Scientist: How does a small helical binder grip a helical surface where greasy and aromatic side chains lie among polar and charged ones? That is the problem at this site on a Marinimicrobia ferritin.

The target sequence is: MKSKKVIEKLNDQISLEQIASQAYLGMAMWSEQNSFEGAANFFYAQSDEERSHMLKIVRYINSIGAEAIISSVDGASTNYSSLDALVSQGLENEKRVTAAIHELSTVALAEGDYQSFNFLQWFIVEQAEEEQKFQTIIDKFELLGTDGRALYSVDKFMGRMSTSETEEEISS

The starting minibinder is: SAEADYLESVLQNALALFEKIFRKWEASGGKSEVLRRILVALARFYISLYSEHARKSSGELKDISTKFAQIHKDYYALL

Predicted structure:
């Protein structure tokens, strides 16, 4: 059964994923401009991943015979103070997306839309992994501090996170 | 009822996903902090979700009640 309320919230989620993709692109551009090559690669990959999450929802809405809607979104911010501030903002963004996915799943179940509830469980797990990804980077900053040596080390770590994903895709 | 049976099946599928990840954590000897943090987040969500729906059900979800107890036990093992 297709709930009008659930379809509206699925379309709201498209916008949230699109906003996240745009925000990570802005963070990637800032990182590159500030000579954080590892972080830049990480945030470019993160931007692509959020776009894939958006498209996954679009395809689902189409598959159930509903109308997917692409809304306008504001441009990405370019005003960032530091790499550790970027990563903290990234975690906060992921927490907002997680809360929205949890709310959407709760509404789907309450409306008896079990197909949409099942679809959303992939996102429940994905968001836990996304938050953990950012928390791992934050743990590095907590261990090392935020001086120039720490920034260099964390930048290289973030680049390795991105490179590992690329090598895994090539080898599979 | 048929509606209660379908709801129970849907909740069991969600809990099976949690249990699959929990078995991976156990296979690490309980040492993966990454998996532990993921499982804690999932457990909190699913326990809250199930508790809300258990209040609305008049005992028709007896099978899922056993699965809820297992998730609750698994959650304590993560702490």
């Amino acid at each position: 059964m297709k709930s009008k309320k659930v379809i509206e919230k699925l379309n709201d989620q498209i916008s949230l994923e699109q906003i996240a993709s745009q925000a990570y692109l802005g963070m990637a551009m800032w990182s590159e401009q500030n000579s954080f090559e590892g972080a830049a690669n990480f945030f470019y990959a993160q931007s692509d991943e959020e776009r894939s999450h958006m498209l996954k929802i679009v395809r689902y809405i189409n598959s159930i015979g509903a109308e997917a809607i692409i809304s306008s979104v504001d441009g990405a911010s370019t005003n960032y103070s530091s790499l550790d501030a970027l990563v903290s903002q990234g975690l906060e963004n992921e927490k907002r997306v997680t809360a929205a996915i949890h709310e959407l799943s709760t509404v789907a179940l309450a409306e008896g839309d079990y197909q949409s509830f099942n679809f959303l469980q992939w996102f429940i797990v994905e968001q836990a992994e996304e938050e953990q990804k950012f928390q791992t980077i934050i743990d590095k900053f907590e261990l090392l501090g935020t001086d120039g040596r720490a920034l260099y080390s964390v930048d290289k770590f973030m680049g390795r996170m991105s490179t590992s994903e690329t090598e895994e895709e090539i080898s599979s | 009822s048929a509606e209660a049976d379908y709801l129970e099946s849907v909740l069991q599928n969600a809990l099976a996903l949690f249990e699959k990840i929990f078995r991976k954590w156990e296979a690490s000897g309980g040492k993966s902090e990454v998996l532990r943090r993921i499982l804690v987040a999932l457990a909190r969500f699913y326990i809250s979700l199930y508790s809300e729906h258990a209040r609305k059900s008049s005992g028709e979800l007896k099978d899922i009640s056993t699965k809820f107890a297992q998730i609750h036990k698994d959650y304590y093992a993560l702490l």

Colleague: It has to cover the nonpolar patches without stranding polar groups. Binder helix 1 lies over the target's Y114, F117 and V125, while helix 2 runs from Q132 past I124 to L109. Every residue we name above 100 is the target's, and the rest are the binder's. All structures and binding outcomes here are computed, not measured.

Scientist: The first step is V34L+L49Q, both in helix 2. V34 rests on Q132, and L49 on L109 and F117. What happens?

Colleague: The modelled interface deteriorates sharply, so the start remains the running best. No reliable binding pose emerges. A polar amide probably suits that greasy patch poorly, though V34L may share the blame.

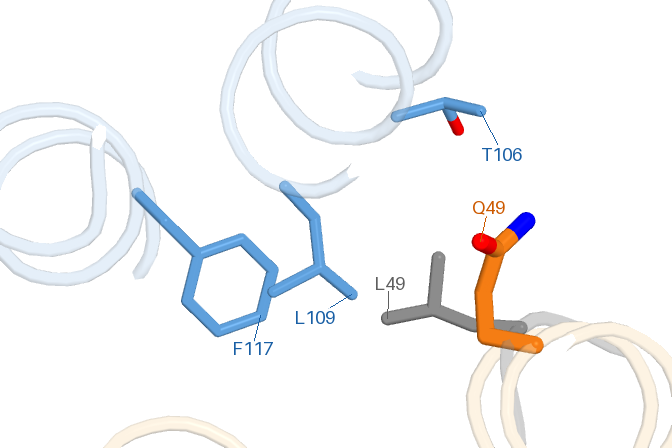
L49Q near target T106, L109 and F117, with the variant laid onto the earlier pose and the old side chain gray, the new one orange and target residues blue. These views use one predicted model apiece and draw its polar contacts as dashes; the discussion ignores those that don't recur across predictions.

Scientist: What about Y6E+L17M in helix 1? Y6 lies against Y114, and L17 against V125.

Colleague: That is a predicted gain, and it becomes the running best. E6 still meets Y114, while M17 reaches Q121 as well as V125. Flexible methionine may fit this surface better, but the two mutations aren't separated.

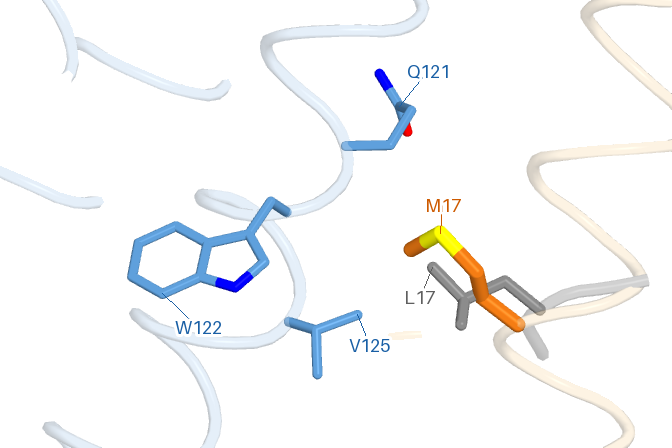
L17M with target Q121, W122 and V125.

Scientist: Then Y50F, in helix 2, where the tyrosine has no lasting target contact?

Colleague: The modelled interface improves, and F50 is carried forward. It has no lasting contact here either, so contacts don't explain the result. Losing the hydroxyl might help the binder's own packing.

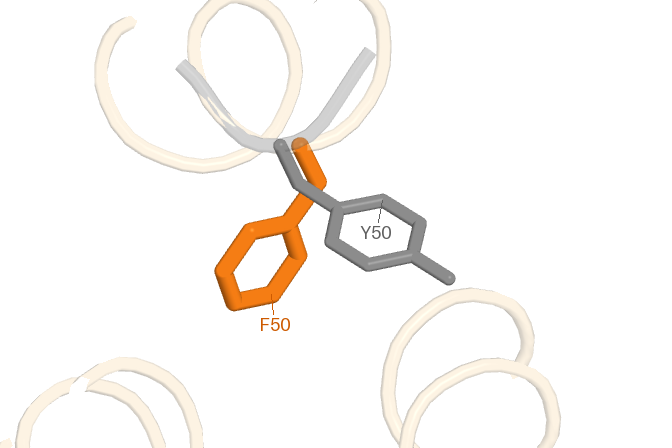
Y50F, with no target residue close enough to be drawn.

Scientist: Next is E6Q+I38T. E6 touches Y114, and I38 in helix 2 covers A128, E129 and Q132.

Colleague: The prediction is about level, so the running best stands. The binder shifts, with Q6 grazing Q115 and T38 keeping only A128. R37 loses its salt bridge to D139, among other losses, but K24 pairs with E129, and N13 and S32 hydrogen-bond to N118 and Q132. These exchanges may cancel out.

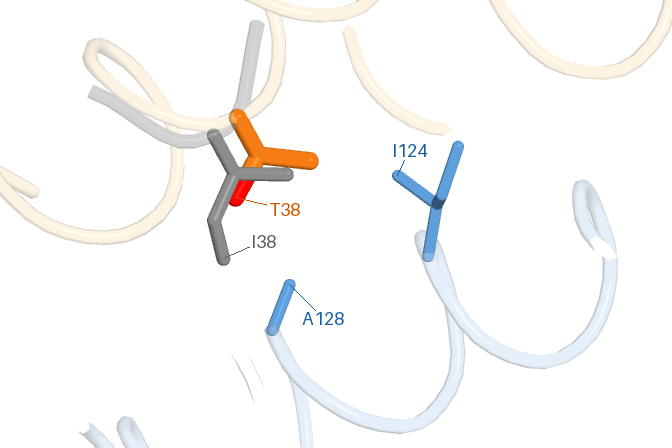
I38T with target I124 and A128, the old binder laid onto the new pose.

Scientist: And L42D? That helix 2 leucine sits on I124, V125 and A128.

Colleague: It is expected to reduce affinity greatly and is dropped. The binder has no dependable pose. Aspartate would likely have to shed water against nonpolar side chains that offer its charge no partner.

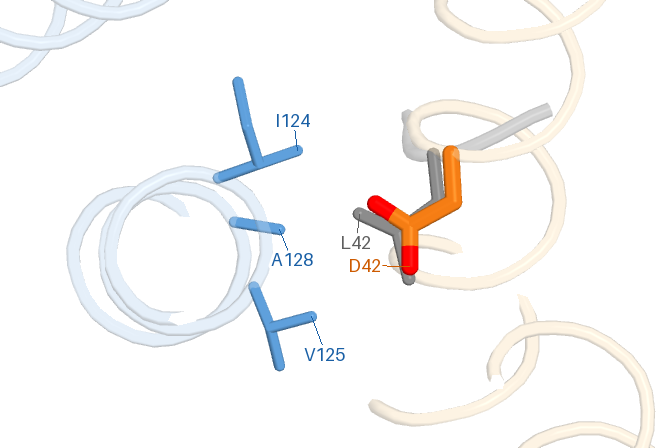
L42D near target I124, V125 and A128, the variant laid onto the earlier pose.

Scientist: How does E3K fare? In the running best, E3 at the start of helix 1 only brushes Y114.

Colleague: There is essentially no predicted change, and E3 stays. K3 skims G112 and Y114. So loose a contact probably leaves either charge mostly in water.

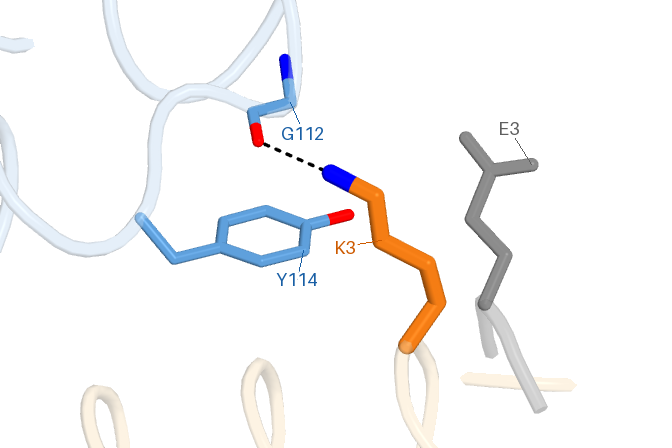
E3K with target G112 and Y114.

Scientist: What of E6Q alone, with E6 lying against Y114?

Colleague: The modelled interface holds steady, and the mutation isn't kept. Q6 lies against Y114 too, suggesting that this contact doesn't depend on the charge.

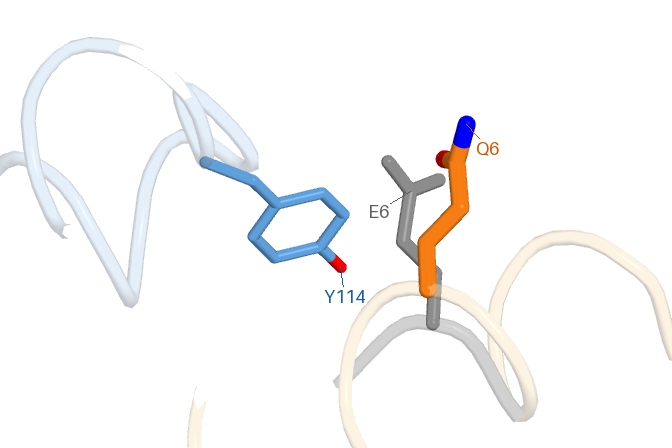
E6Q with target Y114.

Scientist: Now D5R+E6Q+L42V. D5 in helix 1 has no regular target contact, E6 meets Y114, and L42 covers I124, V125 and A128.

Colleague: This is a large predicted gain, and all three enter the running best. R5 remains off the target, Q6 keeps Y114, and V42 holds I124 and V125 but not A128. L7 leaves L109, while E3 hydrogen-bonds to Y114 and N13 to N118. The smaller, still nonpolar valine may let the helices settle better. E6Q alone was neutral, but neither of the other mutations is isolated.

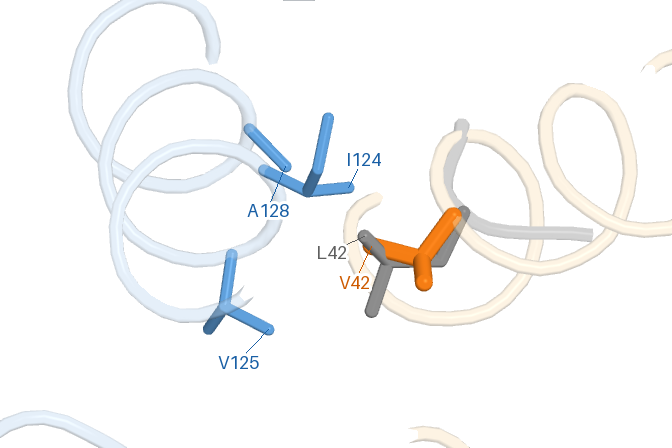
L42V with target I124, V125 and A128.

Scientist: Where does L7E+V10F lead? Both are in helix 1, with L7 on Y114 and V10 against Y114, F117 and N118.

Colleague: To a large predicted loss, so neither is kept. E7 still meets Y114, and F10 touches L109, Y114 and F117 but not N118. The ring may be too bulky, or the new charge badly placed.

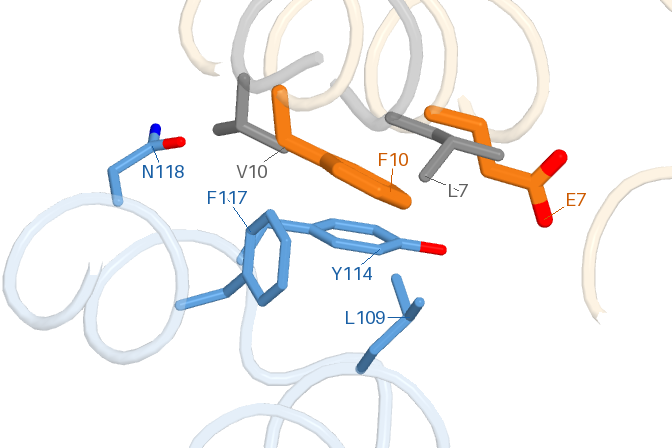
V10F and L7E with target L109, Y114, F117 and N118.

Scientist: Take V10W by itself, replacing that same valine against Y114, F117 and N118.

Colleague: The modelled interface deteriorates badly, and valine stays. W10 touches F117 and N118 but loses Y114. The E3 hydrogen bond goes too, as do the contacts of L11 with F117 and V42 with I124. The big indole probably props the binder away from the surface.

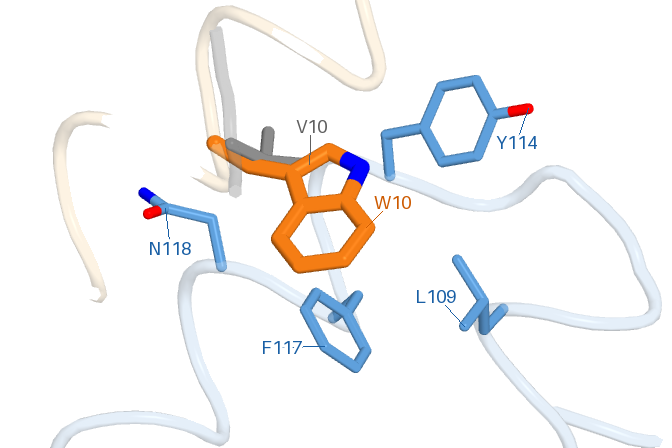
V10W with target L109, Y114, F117 and N118.

Scientist: And V10M+L11I+K24Y, all in helix 1? V10 has those same partners, L11 rests on F117, and K24 has no persistent one.

Colleague: The combination is expected to reduce affinity sharply and is set aside. With no trustworthy pose, there are no new contacts to read. Reshaping two side chains beside F117 could spoil the fit, but K24Y may matter as well.

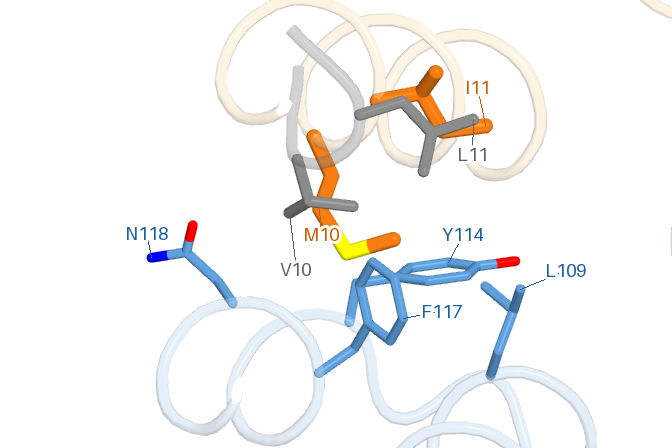
V10M and L11I with target L109, Y114, F117 and N118.

Scientist: What does K24F do alone, given that the lysine has no steady hold on the target?

Colleague: It brings a large predicted loss, so K24 remains. F24 finds no partner either. Farther along the helix, L7 regains L109, but E3 loses Y114 and V10 loses N118. The local contacts don't explain this, though an exposed greasy ring might disturb how the binder sits.

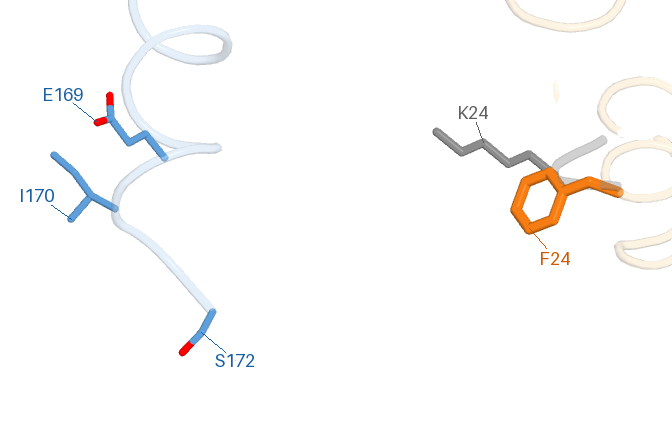
K24F with target E169, I170 and S172.

Scientist: Then F50M. In the current running best, F50 does lie against L109 and F117.

Colleague: The modelled interface deteriorates greatly, and we keep F50. M50 makes no lasting target contact, and Y46 comes off I124. A rigid, flat ring probably fills this space and supports its neighbours better than a flexible chain.

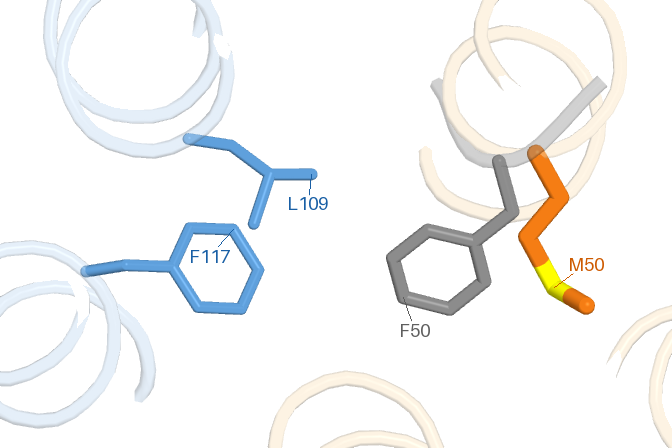
F50M with target L109 and F117.

Scientist: How about N13H+I38L+H53V? N13 hydrogen-bonds to N118, I38 spans A128, E129 and Q132, and H53 in helix 2 touches L109.

Colleague: A predicted loss, leaving the running best unchanged. H13 keeps the hydrogen bond and also leans on N118, and V53 still meets L109, but L38 retains only E129. That reduced coverage is a possible cause, although T38 also covered less in a neutral step.

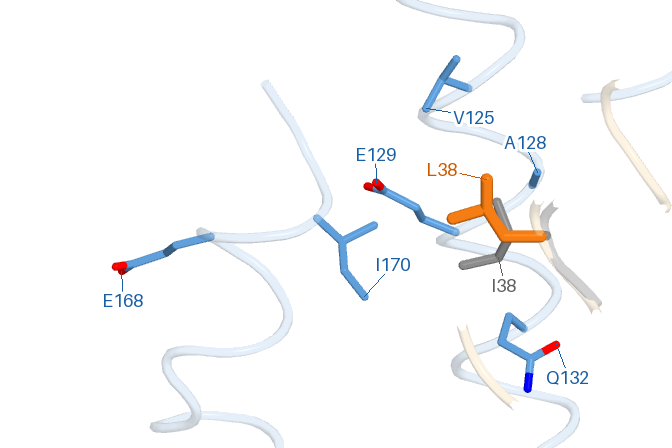
I38L with target V125, A128, E129, Q132, E168 and I170.

Scientist: Consider L7I+V10I+K24E. L7 lies on Y114, V10 on Y114, F117 and N118, and K24 has no regular partner.

Colleague: That is expected to reduce affinity greatly and isn't carried forward. The binder moves, leaving I7 and E24 without steady contacts and I10 just grazing Y114. N13 loses its bond to N118, and V42 leaves I124. Even slight reshaping near Y114 may unseat helix 1, though the charge reversal could contribute.

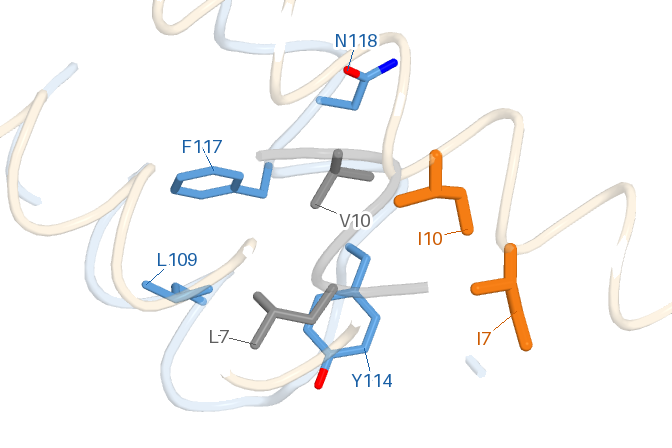
V10I and L7I with target L109, Y114, F117 and N118.

Scientist: What about K24M+L35V? Neither K24 nor L35, in helix 2, touches the target consistently.

Colleague: The predicted loss is large, so both are discarded. The new side chains find no partners, but the pose shifts, E3 loses Y114 and Y46 loses I124. The effect looks indirect, perhaps arising from how the binder's helices pack together.

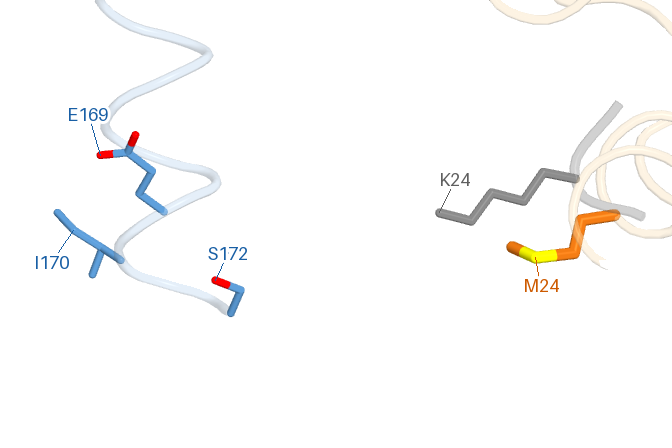
K24M with target E169, I170 and S172.

Scientist: And L11Y+L35G+L49Y? L11 touches F117, L35 has no stable target contact, and L49 covers T106, L109 and F117.

Colleague: The modelled interface deteriorates, and the running best stands. Y11 reaches L109 as well as F117, but Y49 keeps only T106, F50 loses L109 and Y46 loses I124. The tyrosines may crowd the patch, and glycine may loosen helix 2.

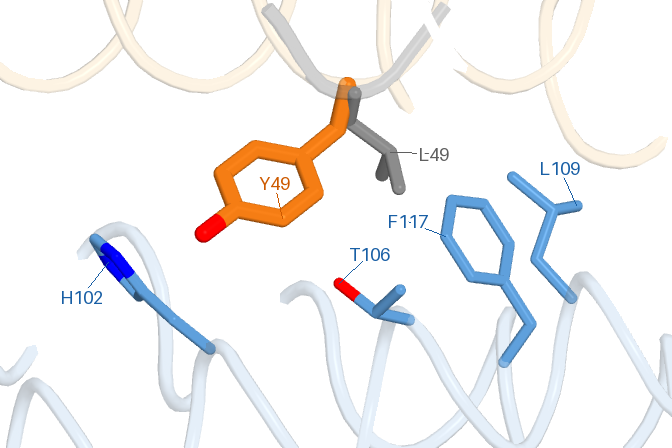
L49Y with target H102, T106, L109 and F117.

Scientist: Which design comes out best overall?

Colleague: The one carrying D5R+Y6Q+L17M+L42V+Y50F relative to the start. It is a large predicted gain, with a confidently modelled interface.

Its sequence is: SAEARQLESVLQNALAMFEKIFRKWEASGGKSEVLRRILVAVARFYISLFSEHARKSSGELKDISTKFAQIHKDYYALL

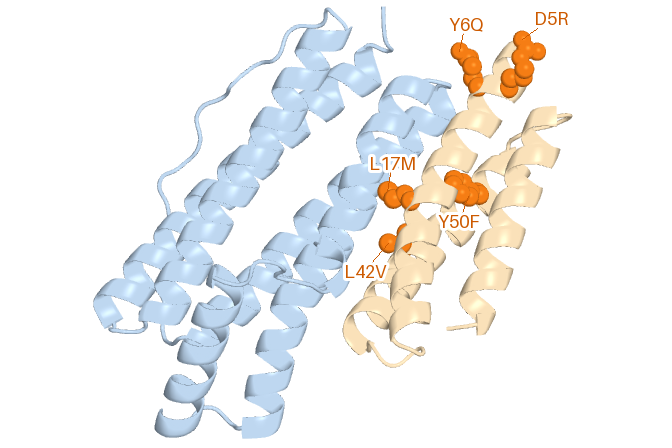
The whole final complex, with the target pale blue, the binder pale orange and side chains that differ from the start as orange spheres.

Scientist: So what does this target want from a binder?

Colleague: The predictions favor nonpolar side chains of the right size. Around L109, Y114 and F117, that means a small valine at 10, leucines at 7, 11 and 49, and phenylalanine at 50. Along Q121, I124 and V125, the best design places M17, I21, a compact V42 and the rings of F45 and Y46, with I38 beyond them. Its polar links run from E3 to Y114, N13 to N118, Y46 to Q121 and R37 to D139, while position 6 accepts glutamate or glutamine.

The predictions argue against a negative charge at 42, extra bulk at 10 and methionine in place of the ring at 50. Less certainly, they discourage replacing L49. They also favor keeping K24: every variant that changes it is a large predicted loss, although it has no steady target contact in the best design.